Designing an antibody against Bacteriocin-protection protein

The target is Bacteriocin-protection protein: MAKKGAVHQLPADLRKALTSSKAVQAAWEDITPLARNEWICWVISAKKVETRSRRIERTRTELMEGMRRPCCWAGCPHR

The starting antibody Fv, numbered sequentially along each chain: VH: QVQLVQSGAEVKKPGASVKVSCKASGYTDTSYNIHWVRQAPGQRPEWMGWIHPVDGVTKYSQKFQDRVNLTRDTSASTVFMELINLRFEDTAIYYCIRLLGGAPWGQGTLVTVSS VL: EIVLTQSPLSLPVTLGQPASISCRSSQDPLKGNSSSNLNWFQQRPGQSPRRLIYKVSHRDSGVPDRFSGSGSGTDFTLRISRVEAEDIGVYYCMQNINGPLTFGQGTRLEIK

Predicted complex (target, then binder):
Amino acid sequence: MAKKGAVHQLPADLRKALTSSKAVQAAWEDITPLARNEWICWVISAKKVETRSRRIERTRTELMEGMRRPCCWAGCPHR
Amino acid sequence: QVQLVQSGAEVKKPGASVKVSCKASGYTDTSYNIHWVRQAPGQRPEWMGWIHPVDGVTKYSQKFQDRVNLTRDTSASTVFMELINLRFEDTAIYYCIRLLGGAPWGQGTLVTVSS
Amino acid sequence: EIVLTQSPLSLPVTLGQPASISCRSSQDPLKGNSSSNLNWFQQRPGQSPRRLIYKVSHRDSGVPDRFSGSGSGTDFTLRISRVEAEDIGVYYCMQNINGPLTFGQGTRLEIK
């Protein structure tokens, strides 16, 4: 079992999306704690509700595509 | 079952541009990225970029970023790849790819650049 | 940048015999997890590539069970337990860990 994420806790809305299927949940548990922190940080850094919702859905679908970190982003400043 | 259907083969002169379409059918979930690769004769597939059909967000290969433009038409479930300032070495089969549901590839679009 | 290196690049085989193809990644940028999202594609002559294996060892639907994948870290293998005539083609490994797709050079499987 992975310990608490490196810097960020997993927020409830993202956790709901990640547990929506066994395949997504398995993909999330298969990446490293550092990678999980990057996805969480990307989601919570959204300023608008619709941007946050979109990033949550992108996290779910891109993990299913096989990505292990968010693309095209400067990275979490809270490492 | 998802199918990706691409526009037909094109013959172009150096310096021209080409725009290839890729239409998704048999599946309504458009929330996944569409990738574009090309395969020159005898070579491995080479990634050009991706576009998310819902939000239009793109990522381009550094090699192609100055010459490729990916766009989408959400009402037609179609994405487009435009490559400008064509060169002889751009002769290749261009493919769109969706990496979910068996990772379907389009049938490919042969682009031939000749004088 | 991740580079995938395949060996051998040409693999002549006898029908009914096993075949193995290797793919080595230049690095594991996420370090530590044994599972990578390493894929294997088959490209038959004149056709678009078809995915055989995803997530190192998971066969796609409709892929015969004579195909199997294994590996961890930076070293991965595609195995065909008994080669059949329809297996002729080029095999590519591929990864998309951070979005961009990276392909190996390909291994041409041919019947000798």

All structures and binding effects described here are computed, and none has been measured.

Q: Heavy-chain G101 in CDR-H3 has no steady contact with the target. What does G101D do?

A: It gives a predicted gain and becomes the template. D101 makes no steady contact either, so the benefit may be indirect, perhaps through a less flexible loop.

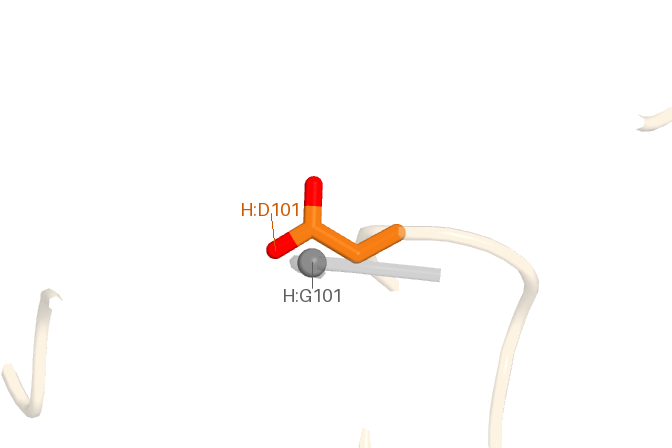
Heavy-chain G101D, with no target residue close enough to draw; in close-ups, old side chains are gray, new ones orange and target residues blue. Dashes in these pictures mark polar contacts in a single prediction; the text follows the consensus of the predictions, so the two can differ.

Q: Light-chain N96 in CDR-L3 hydrogen-bonds to the backbone of target E65. How does N96D fare?

A: Predicted affinity falls sharply, and the mutant cannot be placed reliably. Asparagine can donate a hydrogen bond to a backbone carbonyl, whereas charged aspartate cannot, which probably matters here.

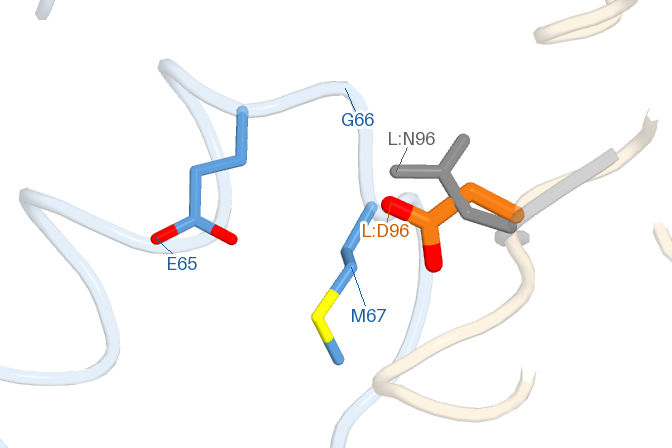
Light-chain N96D, laid onto the template's pose, with target E65, G66 and M67.

Q: Heavy-chain N33 in CDR-H1 hydrogen-bonds to target R58, E62 and E65, and also holds E65 through a backbone bond and close packing. What happens with N33I?

A: The modelled interaction gets much weaker, with no dependable binding geometry. Isoleucine has no polar side-chain atoms, so it presumably cannot sustain the network on this charged helix.

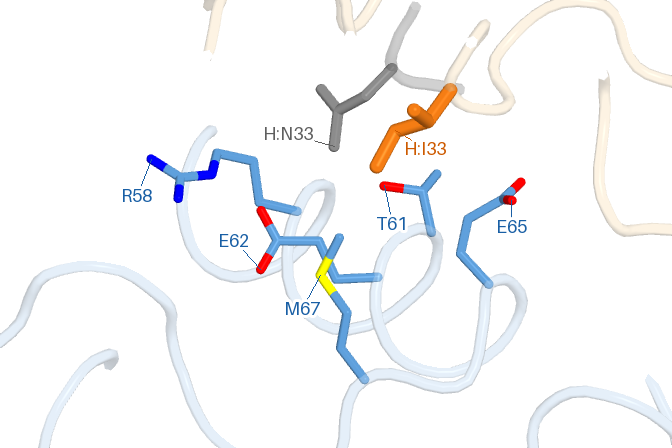
Heavy-chain N33I with target R58, T61, E62, E65 and M67.

Q: Light-chain L30 in CDR-L1 grazes target R69, and light-chain G99 in CDR-L3 grazes target M67 and C71. What about L30R/G99L?

A: The pair brings a large predicted loss and an uncertain pose. Arginine may be repelled by R69, or leucine may crowd the space glycine left open; the two effects cannot be separated.

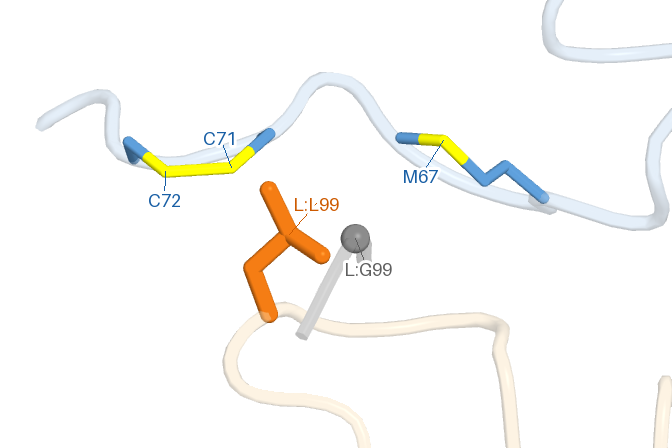
Light-chain G99L, laid onto the template's pose, with target M67, C71 and C72.

Q: Light-chain G32 and N33 in CDR-L1 both brush target T32. What follows from G32D/N33S?

A: The modelled interaction gets stronger, and both mutations enter the template. D32 rests against T32 while S33 stays peripheral, although light-chain K55 loses its salt bridge to target D30. Closer packing and an acid near the target's arginine-bearing loop may help, but neither mutation is tested alone.

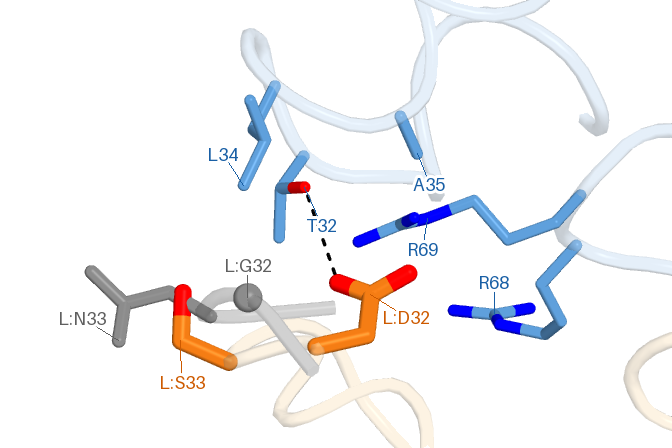
Light-chain G32D/N33S with target T32, L34, A35, R68 and R69.

Q: Heavy-chain N33 bonds to target R58, E62 and E65, while light-chain N98 in CDR-L3 lightly contacts target M67, R69 and C71. How do heavy-chain N33R and light-chain N98D do together?

A: They are predicted to weaken binding greatly, and no trustworthy pose emerges. Each new charge has an opposite charge nearby on the target, but that is apparently not enough.

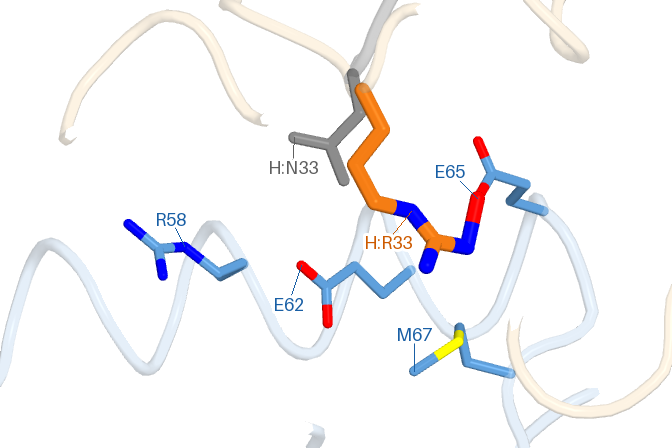
Heavy-chain N33R with target R58, E62, E65 and M67.

Q: What does light-chain N98D do alone, replacing the asparagine that skims target M67, R69 and C71?

A: Predicted affinity drops steeply. D98 makes only faint contacts with M67 and R69 through C72, and forms no salt bridge. The contacts explain little, though an unpaired charge beside a largely nonpolar patch could be costly.

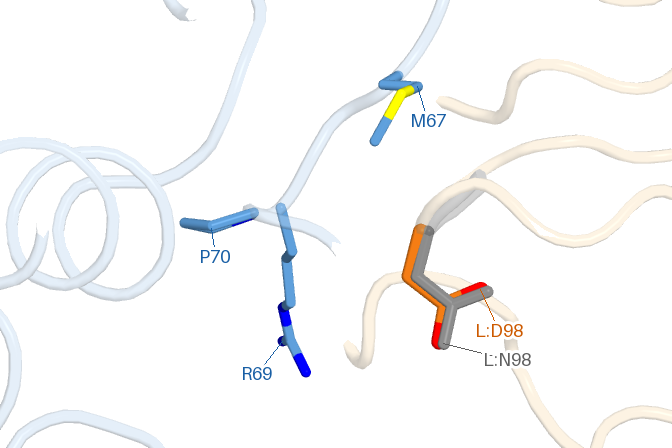
Light-chain N98D with target M67, R69 and P70.

Q: And heavy-chain N33R alone, where asparagine links target R58, E62 and E65?

A: This is expected to reduce affinity severely, and the pose is unresolved. Either half of the pair is thus harmful by itself. Arginine may be too long for a site that suits a compact amide.

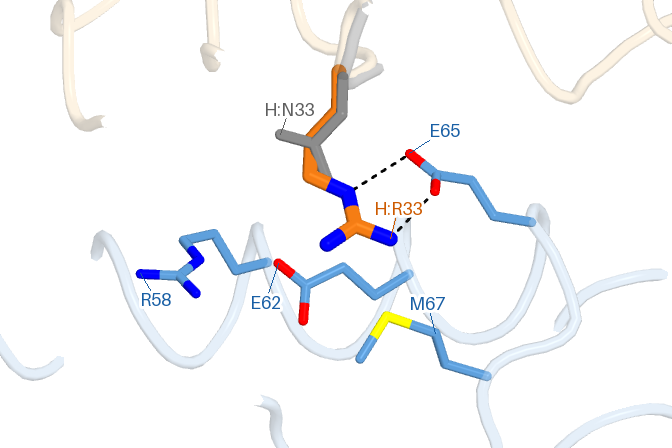
Heavy-chain N33R with target R58, E62, E65 and M67.

Q: Light-chain K55 in CDR-L2 now just reaches target D30, and light-chain N96 bonds to the backbone of target E65. What comes of K55H/N96S?

A: A large predicted loss follows, without a reliable pose. Serine may be too short to reach the backbone, which would fit a need for asparagine at 96, but H55 could share the blame.

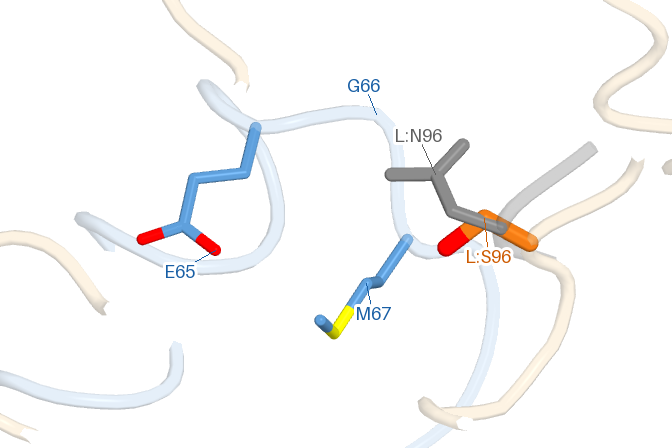
Light-chain N96S with target E65, G66 and M67.

Q: Heavy-chain L99 in CDR-H3 brushes target M64 and E65, and light-chain K55 brushes target D30. What is the effect of heavy-chain L99Y with light-chain K55R?

A: The modelled interaction becomes far weaker. Y99 lies against E65, while R55 leaves D30 and grazes target A27. A bulky ring might disturb the bonds around E65, but the contacts single out neither mutation.

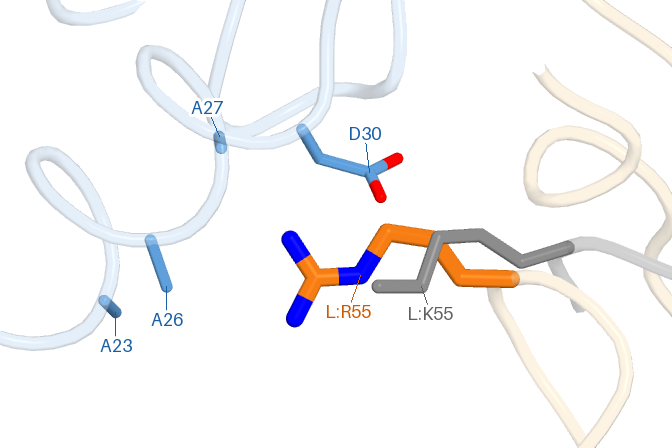
Light-chain K55R with target A23, A26, A27 and D30.

Q: Heavy-chain L100 in CDR-H3 sits against target M64, and light-chain S35 in CDR-L1 hydrogen-bonds to target D30. How does heavy-chain L100V with light-chain S35T compare?

A: Predicted affinity rises, and the template takes both. V100 contacts M64 and E65, while T35 trades the D30 bond for packing and a backbone hydrogen bond with target R68. These small branched side chains may fit more snugly, though the credit cannot be divided.

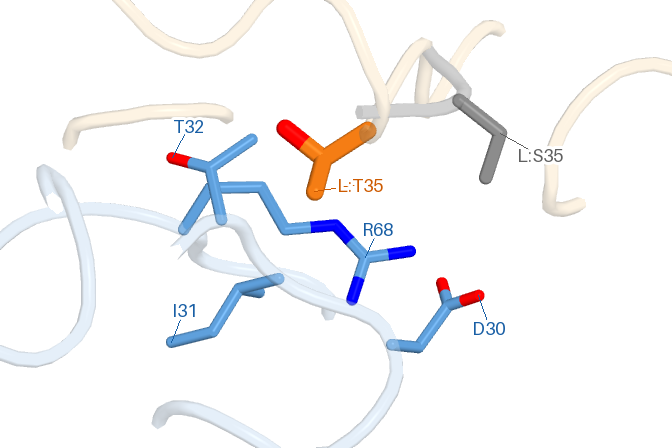
Light-chain S35T with target D30, I31, T32 and R68.

Q: Light-chain I97 in CDR-L3 lies along target R68 and bonds backbone to backbone with R68 and R69. Heavy-chain N33 keeps its bonds to target R58, E62 and E65. What if heavy-chain N33R joins light-chain I97D?

A: The result is a predicted loss. R33 forms salt bridges with E62 and E65, and D97 forms one with R68, but R33 also nears the like-charged R58 and the pose shifts. The backbone bonds at 97 disappear, as do the contacts of heavy-chain H35 and L99 with E65. These losses seem to outweigh the new bridges and some added CDR-L1 contacts.

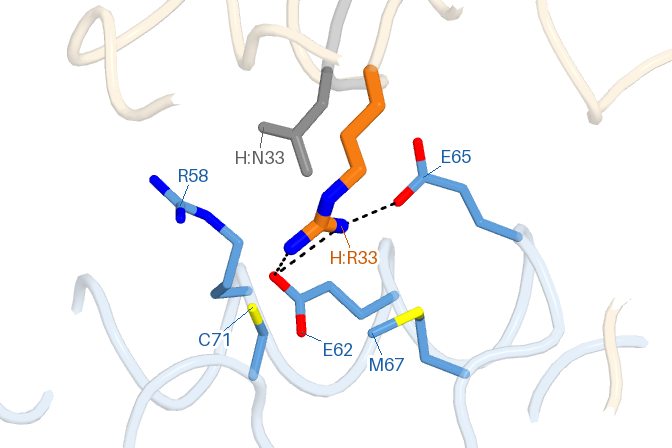
Heavy-chain N33R with target R58, E62, E65, M67 and C71.

Q: What does light-chain I97D do by itself, given isoleucine's packing against target R68 and its backbone bonds to R68 and R69?

A: It is predicted to weaken binding greatly. D97 still touches R68, but has neither a salt bridge nor the backbone bonds, and new contacts elsewhere do not compensate. Isoleucine probably holds the two backbones in register.

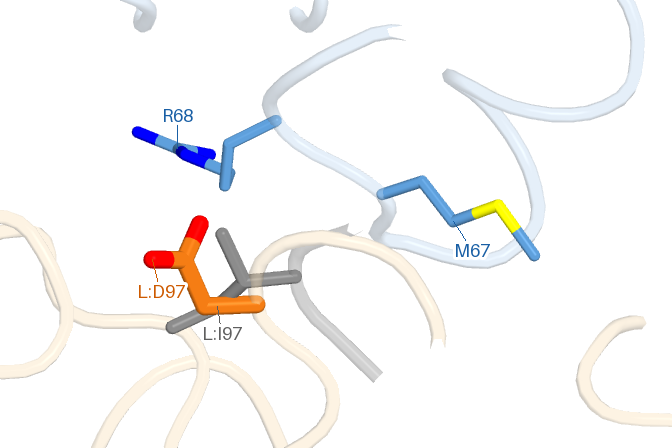
Light-chain I97D with target M67 and R68.

Q: In this template, heavy-chain N33 bonds to target R58, E62 and E65, and light-chain N98 skims target M67 and R69 through C72. How do heavy-chain N33R and light-chain N98D behave here?

A: Predicted affinity falls a long way. R33 bridges to E65 and touches M67, but loses the bonds to R58 and E62, while D98 stays marginal. Heavy-chain H35 and L99 release E65, and light-chain T35 loses its bond to R68. One salt bridge seems a poor exchange for that network.

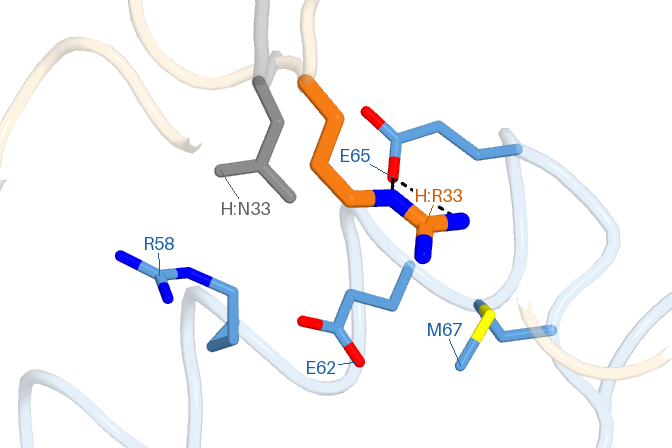
Heavy-chain N33R with target R58, E62, E65 and M67.

Q: Light-chain S34 in CDR-L1 makes glancing contact with target D30, I31 and T32. What does S34R bring?

A: It is expected to reduce affinity. R34 bonds backbone to backbone with D30 but forms no salt bridge, and its neighbors light-chain D32 and S33 gain contacts. These changes do not account for the loss.

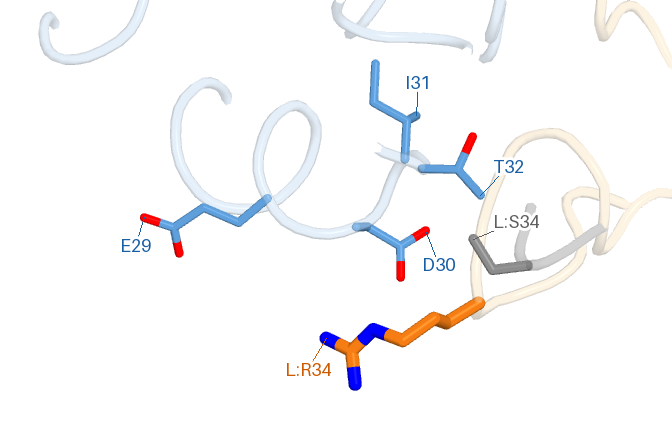
Light-chain S34R with target E29, D30, I31 and T32.

Q: How does heavy-chain N33R alone do on this template, where asparagine still ties together target R58, E62 and E65?

A: The modelled interaction gets much weaker. R33 touches E62 and bridges to E65, and heavy-chain D29 and S31 pick up target R60 and E57. However, heavy-chain H35 and L99 lose E65, and light-chain I97 loses its bond to target R69. Arginine appears to displace the other partners of E65.

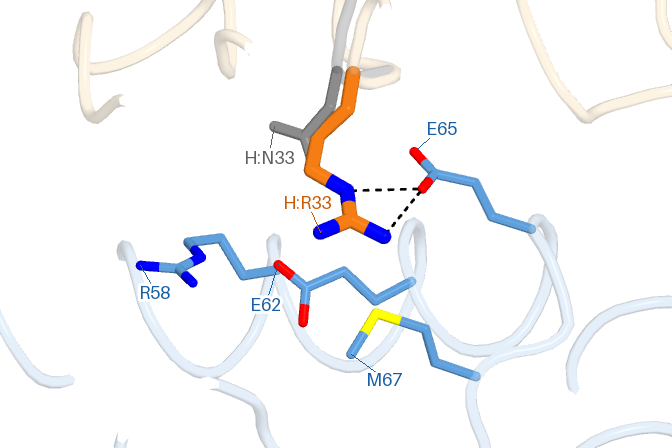
Heavy-chain N33R with target R58, E62, E65 and M67.

Q: Light-chain P29 in CDR-L1 has no steady target contact, unlike heavy-chain N33 with its bonds to target R58, E62 and E65. What about heavy-chain N33R with light-chain P29L?

A: There is a predicted loss, milder than with N33R alone. R33 bridges to E65, which heavy-chain H35 and L99 again release. Light-chain L29 and K31 gain backbone bonds to target R68, so removing proline may let CDR-L1 adjust and offset some of the damage.

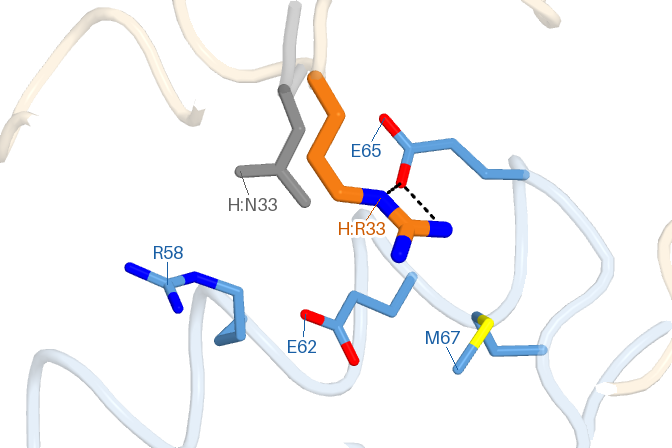
Heavy-chain N33R with target R58, E62, E65 and M67.

Q: Light-chain D32 in CDR-L1 now lightly contacts target T32, A35 and R69. What does D32E change?

A: Predicted affinity stays about level, and the template keeps D32. The longer E32 rests against T32 and R68 and forms salt bridges with R68 and R69. Water exposure and side-chain flexibility may cancel their benefit.

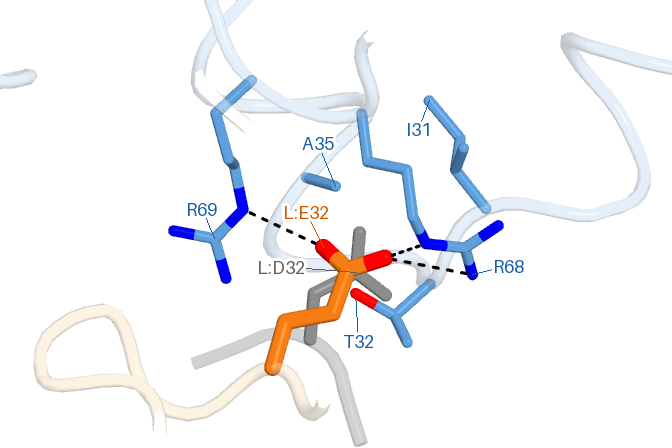
Light-chain D32E with target I31, T32, A35, R68 and R69.

The best design carries heavy-chain L100V/G101D and light-chain G32D/N33S/S35T. It shows a large predicted gain over the start, with moderate confidence in the modelled interface.

Its sequence is: VH: QVQLVQSGAEVKKPGASVKVSCKASGYTDTSYNIHWVRQAPGQRPEWMGWIHPVDGVTKYSQKFQDRVNLTRDTSASTVFMELINLRFEDTAIYYCIRLVDGAPWGQGTLVTVSS VL: EIVLTQSPLSLPVTLGQPASISCRSSQDPLKDSSTSNLNWFQQRPGQSPRRLIYKVSHRDSGVPDRFSGSGSGTDFTLRISRVEAEDIGVYYCMQNINGPLTFGQGTRLEIK

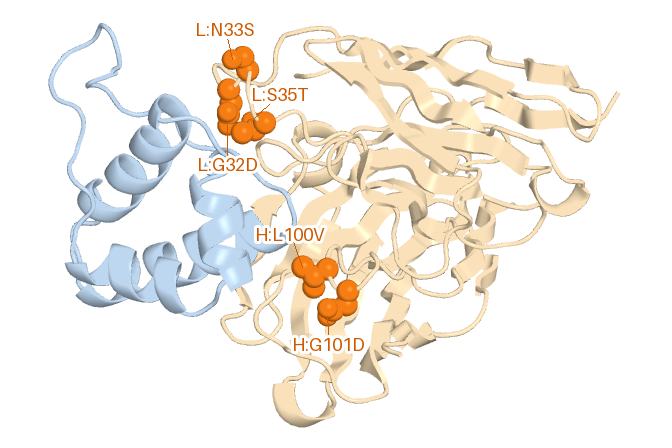
The final complex, with the target pale blue, the binder pale orange and side chains that differ from the start as orange spheres.

The predictions favor a binder built around target E65 and the loop that follows it. E65 takes hydrogen bonds from heavy-chain N33 and H35 and, through its backbone, from light-chain N96, with heavy-chain L99 and V100 alongside. Compact, neutral amides are preferred at heavy-chain 33 and light-chain 96. Along the target helix, heavy-chain Y32, W50 and H52 supply aromatic packing and D55 pairs with R58, although these residues are never varied.

On the target loop, light-chain N37 bonds to G66, while the branched light-chain I97 and T35 lie against R68 and make backbone bonds to it. Heavy-chain W50 and K59 cover C71 and C72. At the edge, light-chain 32 accepts either acidic residue.

The predictions argue against isoleucine or arginine at heavy-chain 33, aspartate at light-chain 96, 97 or 98, and arginine at light-chain 34. On this charged target, they favor preserving the existing hydrogen bonds and close fit over adding salt bridges.